# Antibody Fv substitutions against a bacterial helix-turn-helix protein

The target is a bacterial helix-turn-helix protein: MNNDLEILGDNIRIERAKRKLTQEQLAEMCGSMSGQHLGKIEKGEIDIRTTTLFAILRALDCDLKDLIDLRGEKNGKS

The starting Fv, with its heavy chain (HC) and light chain (LC) each numbered sequentially: VH: QVQLVQSGAEVKKPGASVKVSCKAFGYTFTQHFIHWVRQAPGQGLEWVGWILPNLDITRYAQKFQGRVTMTRDTSISTAYMELSRLRSDDTAVYYCARTGSDGDDLKISWGQGTMVTVSS VL: DIQMTQSPSSVSASVGDRVTIACQASQYIDDNLNWYQQRPGKAPQLLIYAASNLASGVPSRFSGSGSGTDFTLTINSLQPEDFATYYCQQAEIIPYTFGGGTKLEIK

Backbone model:
Amino acid sequence: MNNDLEILGDNIRIERAKRKLTQEQLAEMCGSMSGQHLGKIEKGEIDIRTTTLFAILRALDCDLKDLIDLRGEKNGKS
Amino acid sequence: QVQLVQSGAEVKKPGASVKVSCKAFGYTFTQHFIHWVRQAPGQGLEWVGWILPNLDITRYAQKFQGRVTMTRDTSISTAYMELSRLRSDDTAVYYCARTGSDGDDLKISWGQGTMVTVSS
Amino acid sequence: DIQMTQSPSSVSASVGDRVTIACQASQYIDDNLNWYQQRPGKAPQLLIYAASNLASGVPSRFSGSGSGTDFTLTINSLQPEDFATYYCQQAEIIPYTFGGGTKLEIK
């Protein structure tokens, strides 16, 4: 049921790791969460607010499609 | 055990620049943000910006964009804030602060403050 | 920028009193609000983070509540060392703006 949240969370983790940011650092860049809370988001355990998603996109400086593409795939080619 | 030691007071003329240093002790300097906050005499607190030392990432309050530069030297665990084109309303105590989480607990350690006086 | 309005600007109270300080944000900030204590001539110190979490080493007579836009700091059984200025700060979006401060004076 929350597979979309798991996909979103996993892609947040990947984009954070590309930038060499810890969960605590990304969380502080978002201004609204602890590193543990971000960890739960990355595991797909939290249904986040849209404003939280925007904060993450701004902090990572990436597009929404980098984090999730619901039209392109349920079982992606990757 | 975290300690931030700032450089001494400065007196500057309008139009000059000032560079305040913040030397860190007692933690891994590169892992934690350094924020800069100022306070004009008898006034409240104003956030200036932050730097993440290991990645040299900065964010500034819009009102300081173009006049403030935050840098660091990781070899000596020191952060810097430089403010240019000084004017009298930049007179303030400038604080550095290290922020970070320890589990779910937020911890903030402050430097002692650096008085910057801008007068003709 | 998010405006933070603190009230009252000053308050006088006696040792043992209960004091409540209010902070209002100009837009929704969830629980992303910190409270600081600043004694004269000293750097601020964190009291409360995320609206209601007591920072390490802070006495239990301090408490915070609220979410959204309206927040309160409460000091129960006021002590002489609580003479200070108190600031709220939103941590939702940069710049992380502070309230104007509340000066607590002991009668």
């Amino acid at each position: 049921m929350n597979n979309d949240l798991e996909i979103l969370g996993d892609n947040i983790r990947i984009e954070r790791a590309k930038r060499k940011l810890t969960q605590e650092q990304l969380a502080e860049m978002c201004g609204s969460m602890s590193g543990q809370h971000l960890g739960k988001i990355e595991k797909g355990e939290i249904d986040i607010r849209t404003t939280t998603l925007f904060a993450i996109l701004r902090a990572l400086d990436c597009d929404l499609k980098d984090l999730i593409d619901l039209r392109g795939e349920k079982n992606g080619k990757s | 055990q975290v300690q931030l030691v700032q450089s001494g007071a400065e007196v500057k003329k309008p139009g000059a620049s000032v560079k305040v240093s913040c030397k860190a002790f007692g933690y891994t300097f590169t892992q934690h943000f350094i924020h800069w906050v100022r306070q004009a005499p008898g006034q409240g607190l104003e956030w200036v910006g932050w730097i993440l030392p290991n990645l040299d990432i900065t964010r500034y309050a819009q009102k300081f964009q173009g006049r403030v530069t935050m840098t660091r030297d990781t070899s000596i665990s020191t952060a810097y804030m430089e403010l240019s084109r000084l004017r009298s309303d930049d007179t303030a105590v400038y604080y550095c602060a290290r922020t970070g989480s320890d589990g779910d607990d937020l911890k903030i350690s402050w430097g002692q403050g650096t008085m910057v006086t801008v007068s003709s | 920028d998010i405006q933070m309005t603190q009230s009252p600007s000053s308050v006088s109270a006696s040792v043992g009193d209960r004091v409540t300080i209010a902070c209002q944000a100009s837009q929704y900030i969830d629980d992303n609000l910190n409270w600081y204590q600043q004694r004269p001539g000293k750097a601020p110190q964190l009291l409360i983070y995320a609206a209601s979490n007591l920072a390490s080493g802070v006495p239990s007579r301090f408490s915070g509540s609220g979410s959204g836009t309206d927040f309160t700091l409460t000091i129960n059984s006021l002590q002489p060392e609580d003479f200070a200025t108190y600031y709220c700060q939103q941590a939702e979006i940069i710049p992380y703006t502070f309230g104007g401060g509340t000066k607590l004076e002991i009668k």

All structures and binding effects here are computed predictions, so experiments might show something different.

## HC S101W

Is HC S101W bad news for binding?

Result: No, it is good news, with stronger binding predicted. In CDR-H3, serine only grazes target E24. Tryptophan packs against target E24, S32, M33 and S34, makes a backbone hydrogen bond to E24, and bonds to the backbone of M33. Elsewhere, HC D104 gains a hydrogen bond to target S34, while HC H35 loses one to target E28. The broad ring probably helps by covering a loop that serine cannot reach. This variant becomes the parent sequence.

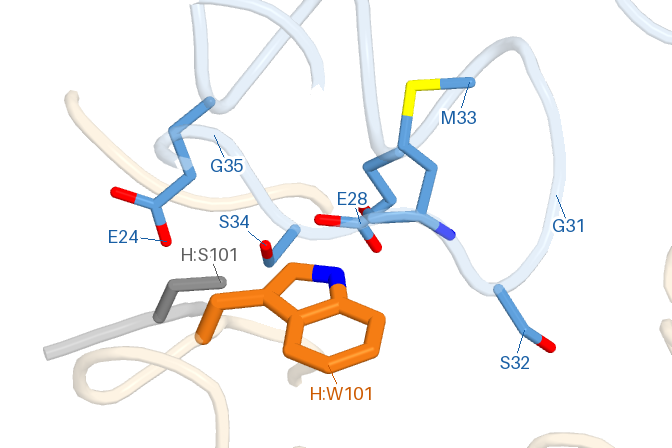
HC S101W, with the old side chain in gray, the new one in orange, and target residues including E24, S32, M33 and S34 in blue. The close-ups each come from a single predicted structure, whose polar contacts are dashed; a bond that most other predictions lack is treated as absent in the text.

## HC F33Y

Is HC F33Y worth making?

Result: Probably not; binding is predicted to fall sharply. The CDR-H1 phenylalanine rests against Q25, E28 and M29 on a target helix. With tyrosine, the binder has no reliable placement on the target, perhaps because this site cannot accommodate a hydroxyl at the ring's tip. HC F33 stays.

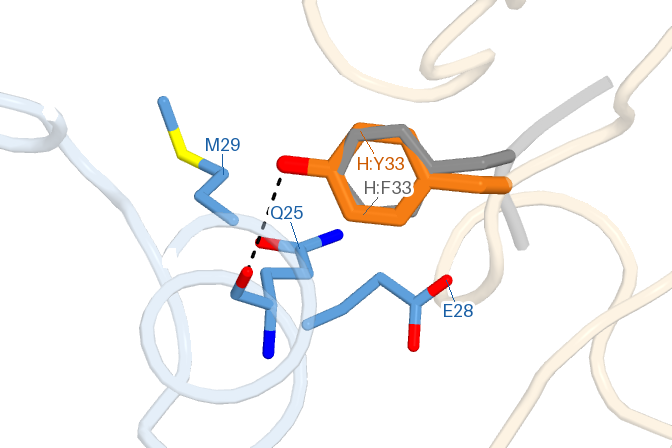
HC F33Y beside target Q25, E28 and M29.

## HC D104G and LC N32F

Do HC D104G and LC N32F give better affinity than the parent sequence has?

Result: No, predicted affinity is poorer. In CDR-H3, glycine gives up the aspartate's hydrogen bond to target S34 and only brushes target Q36. In CDR-L1, phenylalanine trades a hydrogen bond to the target S32 backbone for packing against G31 and S32. HC H35 regains its bond to target E28, but LC E92 loses a salt bridge with target R58. The target loop may prefer polar partners, though neither substitution can be blamed alone. Both are dropped.

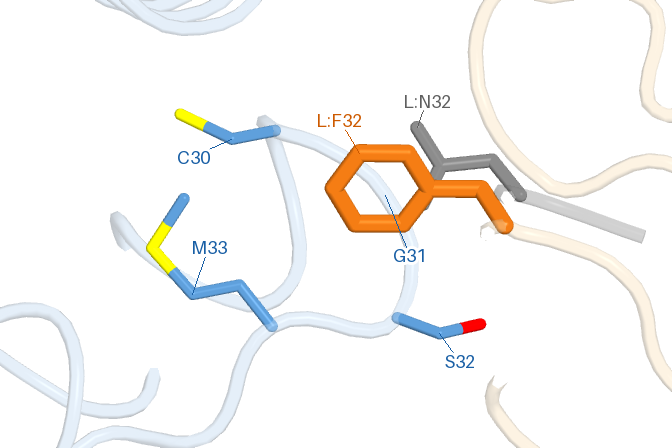
LC N32F beside target C30, G31, S32 and M33.

## HC L52M

What does HC L52M do to affinity for the target?

Result: It greatly reduces predicted affinity. The CDR-H2 leucine lies against target Q25, and the methionine variant yields no trustworthy complex. Both residues are hydrophobic, so leucine's branched shape may matter more than greasiness alone. The parent sequence is unchanged.

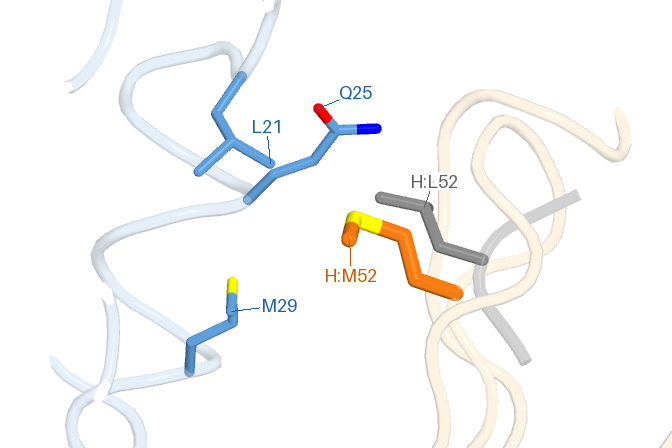
HC L52M beside target L21, Q25 and M29.

## HC L55K

Does HC L55K spell trouble for binding?

Result: Yes, binding is expected to be far weaker. This CDR-H2 leucine packs against target K20, while the lysine variant cannot be positioned with confidence. A plausible reason is that leucine suits the hydrocarbon stem of K20, whereas lysine brings a positive charge near target K20 and R19. Leucine is retained.

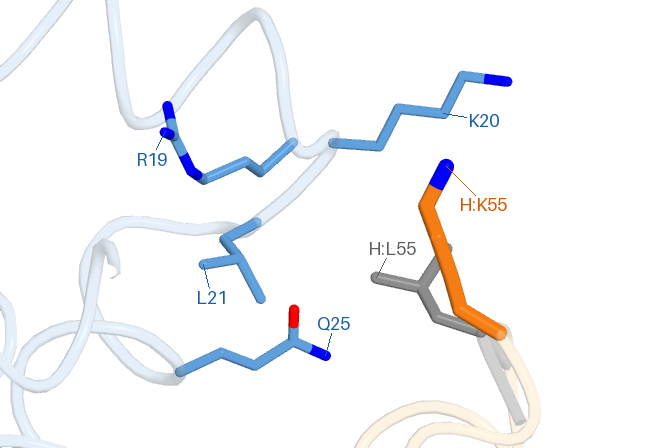
HC L55K, laid onto the parent sequence's pose, beside target R19, K20, L21 and Q25.

## HC W101F and LC A91L

Consider HC W101F together with LC A91L. Is the pair worth it?

Result: Not for binding; little change is expected. Phenylalanine keeps the backbone hydrogen bond to target E24 and the packing against M33 and S34, but loses tryptophan's other contacts. In CDR-L3, leucine settles against target G31, where alanine only skims C30, G31 and S32. HC H35 also regains its bond to target E28. A smaller ring may suffice, or gains may offset losses. Neither substitution is kept.

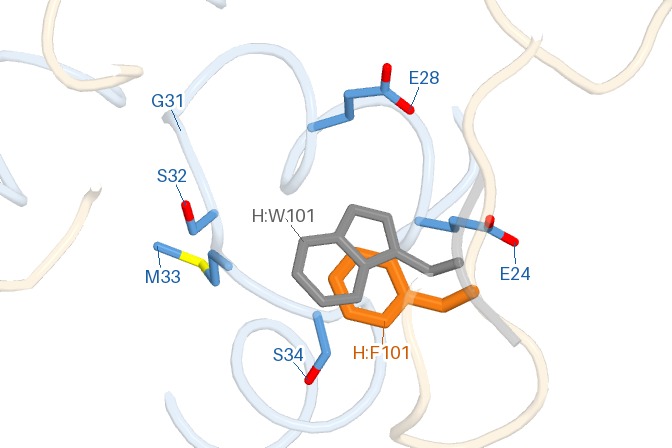
HC W101F beside target E24, S32, M33 and S34.

## HC W101G

Does HC W101G improve on the affinity of the parent sequence?

Result: No, computed affinity is much poorer. Glycine removes the ring that spans target E24 and the S32 to S34 loop, and no dependable binding mode emerges. Together with the serine and phenylalanine variants, this suggests that the position benefits from an aromatic surface. Glycine may also loosen CDR-H3. HC W101 stays.

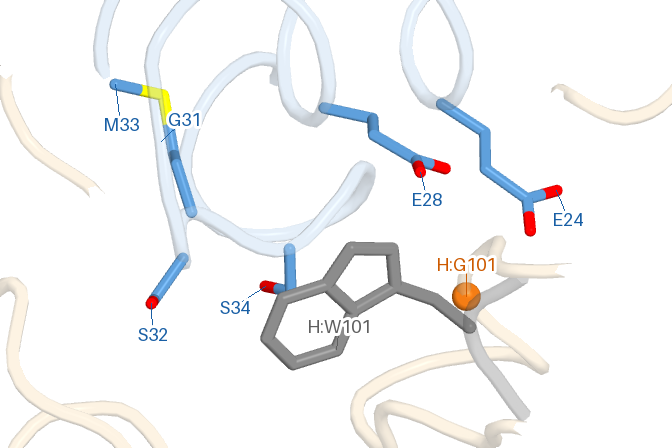
HC W101G beside target E24, S32, M33 and S34.

## LC E92W

How does LC E92W affect affinity?

Result: It raises predicted affinity. The CDR-L3 glutamate forms a salt bridge with target R58, whereas tryptophan packs against T51 on a target helix. Exposed salt bridges often contribute little because water competes for both charges, so covering the threonine may be the better bargain. LC W92 joins the parent sequence.

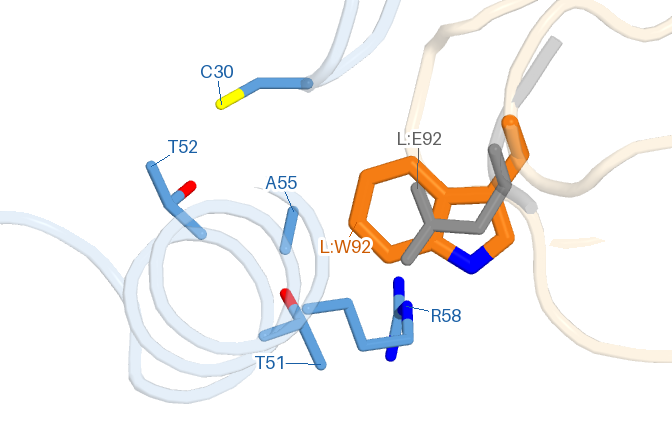
LC E92W beside target T51, A55 and R58.

## LC L33Y and LC W92L

Are LC L33Y and LC W92L bad news for binding?

Result: No, together they improve modelled binding. At LC position 33 in CDR-L1, tyrosine is as marginally in touch with target S32 as leucine is. At LC position 92, leucine preserves the packing against target T51, although LC Y28 loses its own contact there. These contacts do not explain the gain, and neither substitution can take sole credit. Both are carried forward.

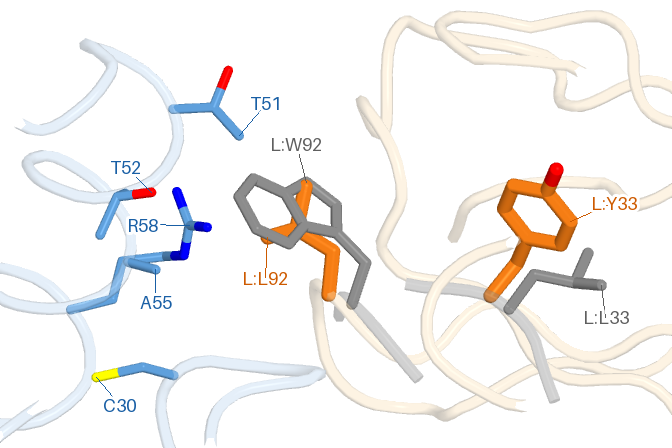
LC W92L and LC L33Y, shown with target C30, T51, A55 and R58.

## LC I93L

Would LC I93L be worthwhile?

Result: Probably not; a drop in binding is predicted. Either side chain at this CDR-L3 position lies against target R58. With leucine, however, neighbouring LC L92 loses its packing against target T51, and LC Y28 picks that contact up. Moving the side chain's branch point may shift how the loop sits. LC I93 remains.

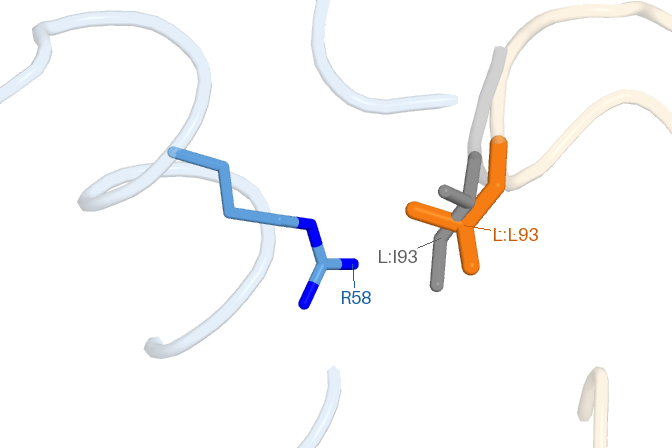
LC I93L beside target R58.

## HC F33H and LC N32V

Do HC F33H and LC N32V make a tighter binder than the parent sequence?

Result: No, the pair is predicted to bind more weakly. Histidine still packs against target Q25 and M29 and now hydrogen-bonds to E28. Valine exchanges the bond to the target S32 backbone for packing against G31.

The surrounding network rearranges too. HC T30 gains a backbone bond to target Q25, and HC H32 contacts target E24 and bonds to E28. Meanwhile, HC H35 and HC T99 lose their bonds to target E28, and HC W101 loses its backbone bond to target E24. The new contacts apparently fail to repay the old, though the two substitutions' effects cannot be separated. Neither is adopted.

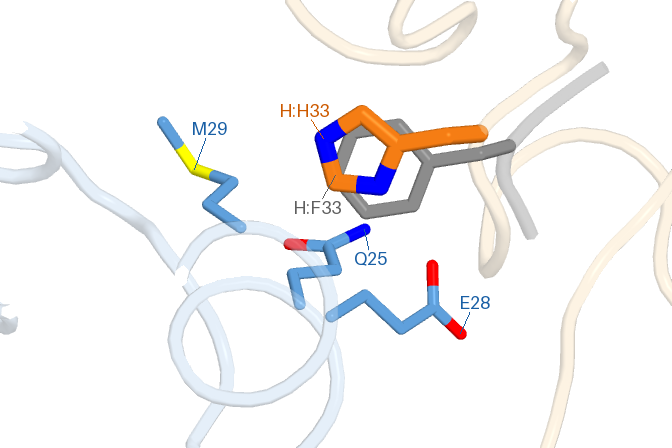
HC F33H beside target Q25, E28 and M29.

## HC T99S

What happens to affinity with HC T99S?

Result: Predicted affinity stays about the same. Threonine and serine both hydrogen-bond to target E28 from CDR-H3, which suggests that the shared hydroxyl does the work and threonine's methyl adds little. The parent sequence keeps HC T99.

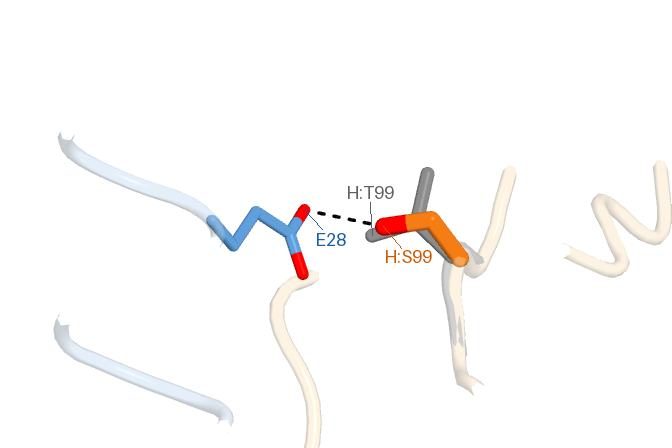
HC T99S beside target E28.

## HC F33S

Is HC F33S harmful to binding?

Result: Yes, a large loss is predicted. Serine is too small to replace the ring lying across target Q25, E28 and M29, and the variant has no convincing bound arrangement. Since tyrosine also fares badly, and histidine does so in a paired variant, the site seems to favor a nonpolar ring of phenylalanine's size. The substitution is discarded.

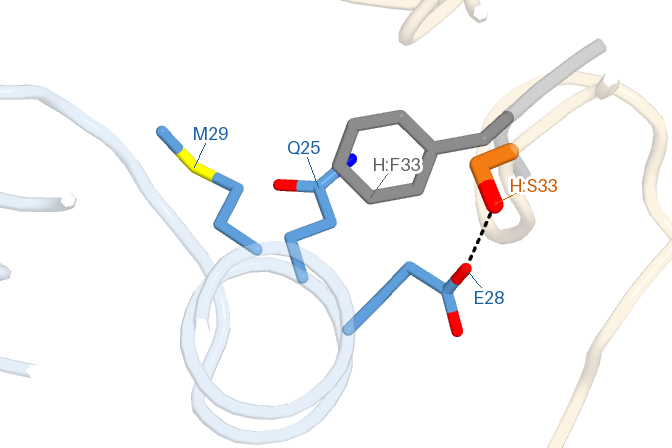
HC F33S beside target Q25, E28 and M29.

## HC L55W and LC I93E

Is it worth combining HC L55W with LC I93E?

Result: Probably not; computed binding falls steeply. In the parent sequence, HC L55 packs against target K20 and L21, and LC I93 against target R58. The variant's structure is too uncertain to assign contacts, so a salt bridge from the glutamate to R58 cannot be assumed. Tryptophan may be too bulky, glutamate may sacrifice useful packing, or both. Neither is carried forward.

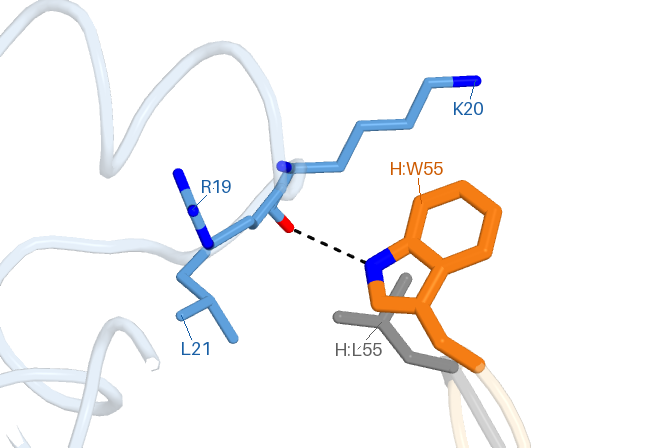
HC L55W beside target R19, K20 and L21.

## HC N54R and LC L92I

Do HC N54R and LC L92I lift affinity above that of the parent sequence?

Result: No, modelled affinity is lower. In CDR-H2, asparagine scarcely reaches target Q25, while arginine hydrogen-bonds to it and to the target K20 backbone. Isoleucine moves the packing of LC position 92 from target T51 to A55. Elsewhere, LC Y28 meets target T51 and HC W101 bonds to the target M33 backbone, but HC H35 loses its bond to target E28. Added hydrogen bonds evidently do not guarantee a gain, and which substitution costs more is unresolved. Both are set aside.

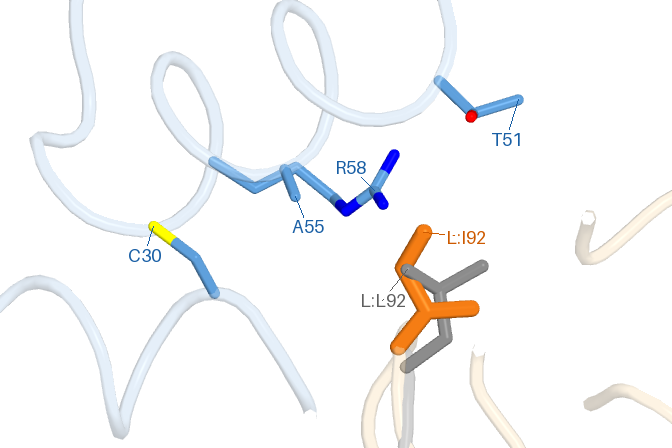
LC L92I beside target C30, T51, A55 and R58.

## HC N54Q

What does HC N54Q do to affinity?

Result: It leaves predicted affinity essentially alone. Glutamine, one carbon longer, turns a glancing contact with target Q25 into a hydrogen bond. That bond may merely replace one with water. The parent sequence keeps HC N54.

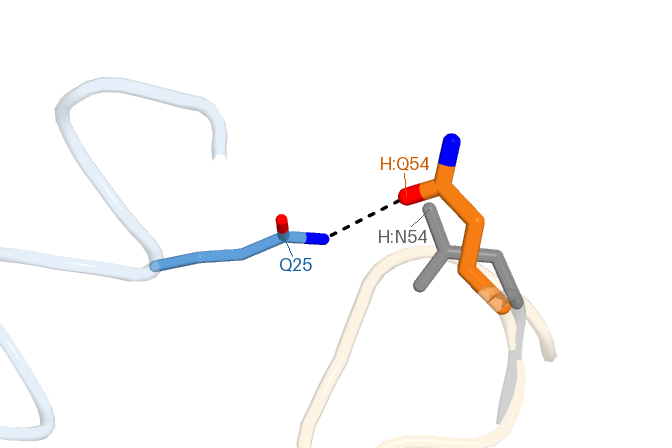
HC N54Q beside target Q25.

## The best-ranked design

The best design in the series is: VH: QVQLVQSGAEVKKPGASVKVSCKAFGYTFTQHFIHWVRQAPGQGLEWVGWILPNLDITRYAQKFQGRVTMTRDTSISTAYMELSRLRSDDTAVYYCARTGWDGDDLKISWGQGTMVTVSS VL: DIQMTQSPSSVSASVGDRVTIACQASQYIDDNYNWYQQRPGKAPQLLIYAASNLASGVPSRFSGSGSGTDFTLTINSLQPEDFATYYCQQALIIPYTFGGGTKLEIK

It differs from the start by HC S101W, LC L33Y and LC E92L, the last reached by way of tryptophan. It is predicted to bind far better than the starting Fv, with moderate confidence in the modelled interface.

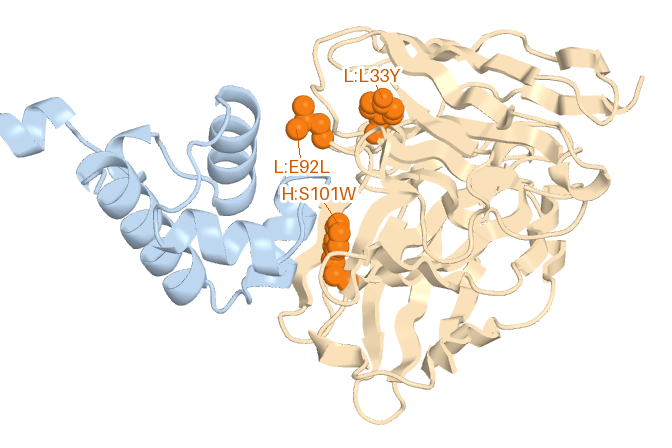
The whole final complex, with the target in pale blue, the binder in pale orange and the side chains that differ from the start as orange spheres.

## What this target wants from a binder

Along the target helix bearing Q25, E28 and M29, the predictions favor closely fitted hydrophobic side chains: phenylalanine at HC 33 and leucine at HC 52, with another leucine at HC 55 against the adjoining target K20 and L21. HC W50, which is never varied, covers target M29. HC H35 and a hydroxyl at HC 99, from threonine or serine, supply hydrogen bonds to target E28.

At the target loop from G31 to S34, they favor an aromatic ring at HC 101 and appear to prefer the polar partners HC D104 and LC N32, although the evidence for those two comes from paired substitutions. Further along, LC D30 forms a salt bridge with target R49, a hydrophobic residue at LC 92 suits target T51, and isoleucine at LC 93 suits target R58. Leucine at LC 92 ranks best in combination with LC Y33.

The predictions argue against adding a hydroxyl to the HC F33 ring, removing the ring at HC 33 or HC 101, and placing lysine at HC 55. Even conservative swaps such as HC L52M and LC I93L lower predicted binding, so side-chain shape deserves as much care as chemistry, and an extra hydrogen bond is not enough reason to expect a gain.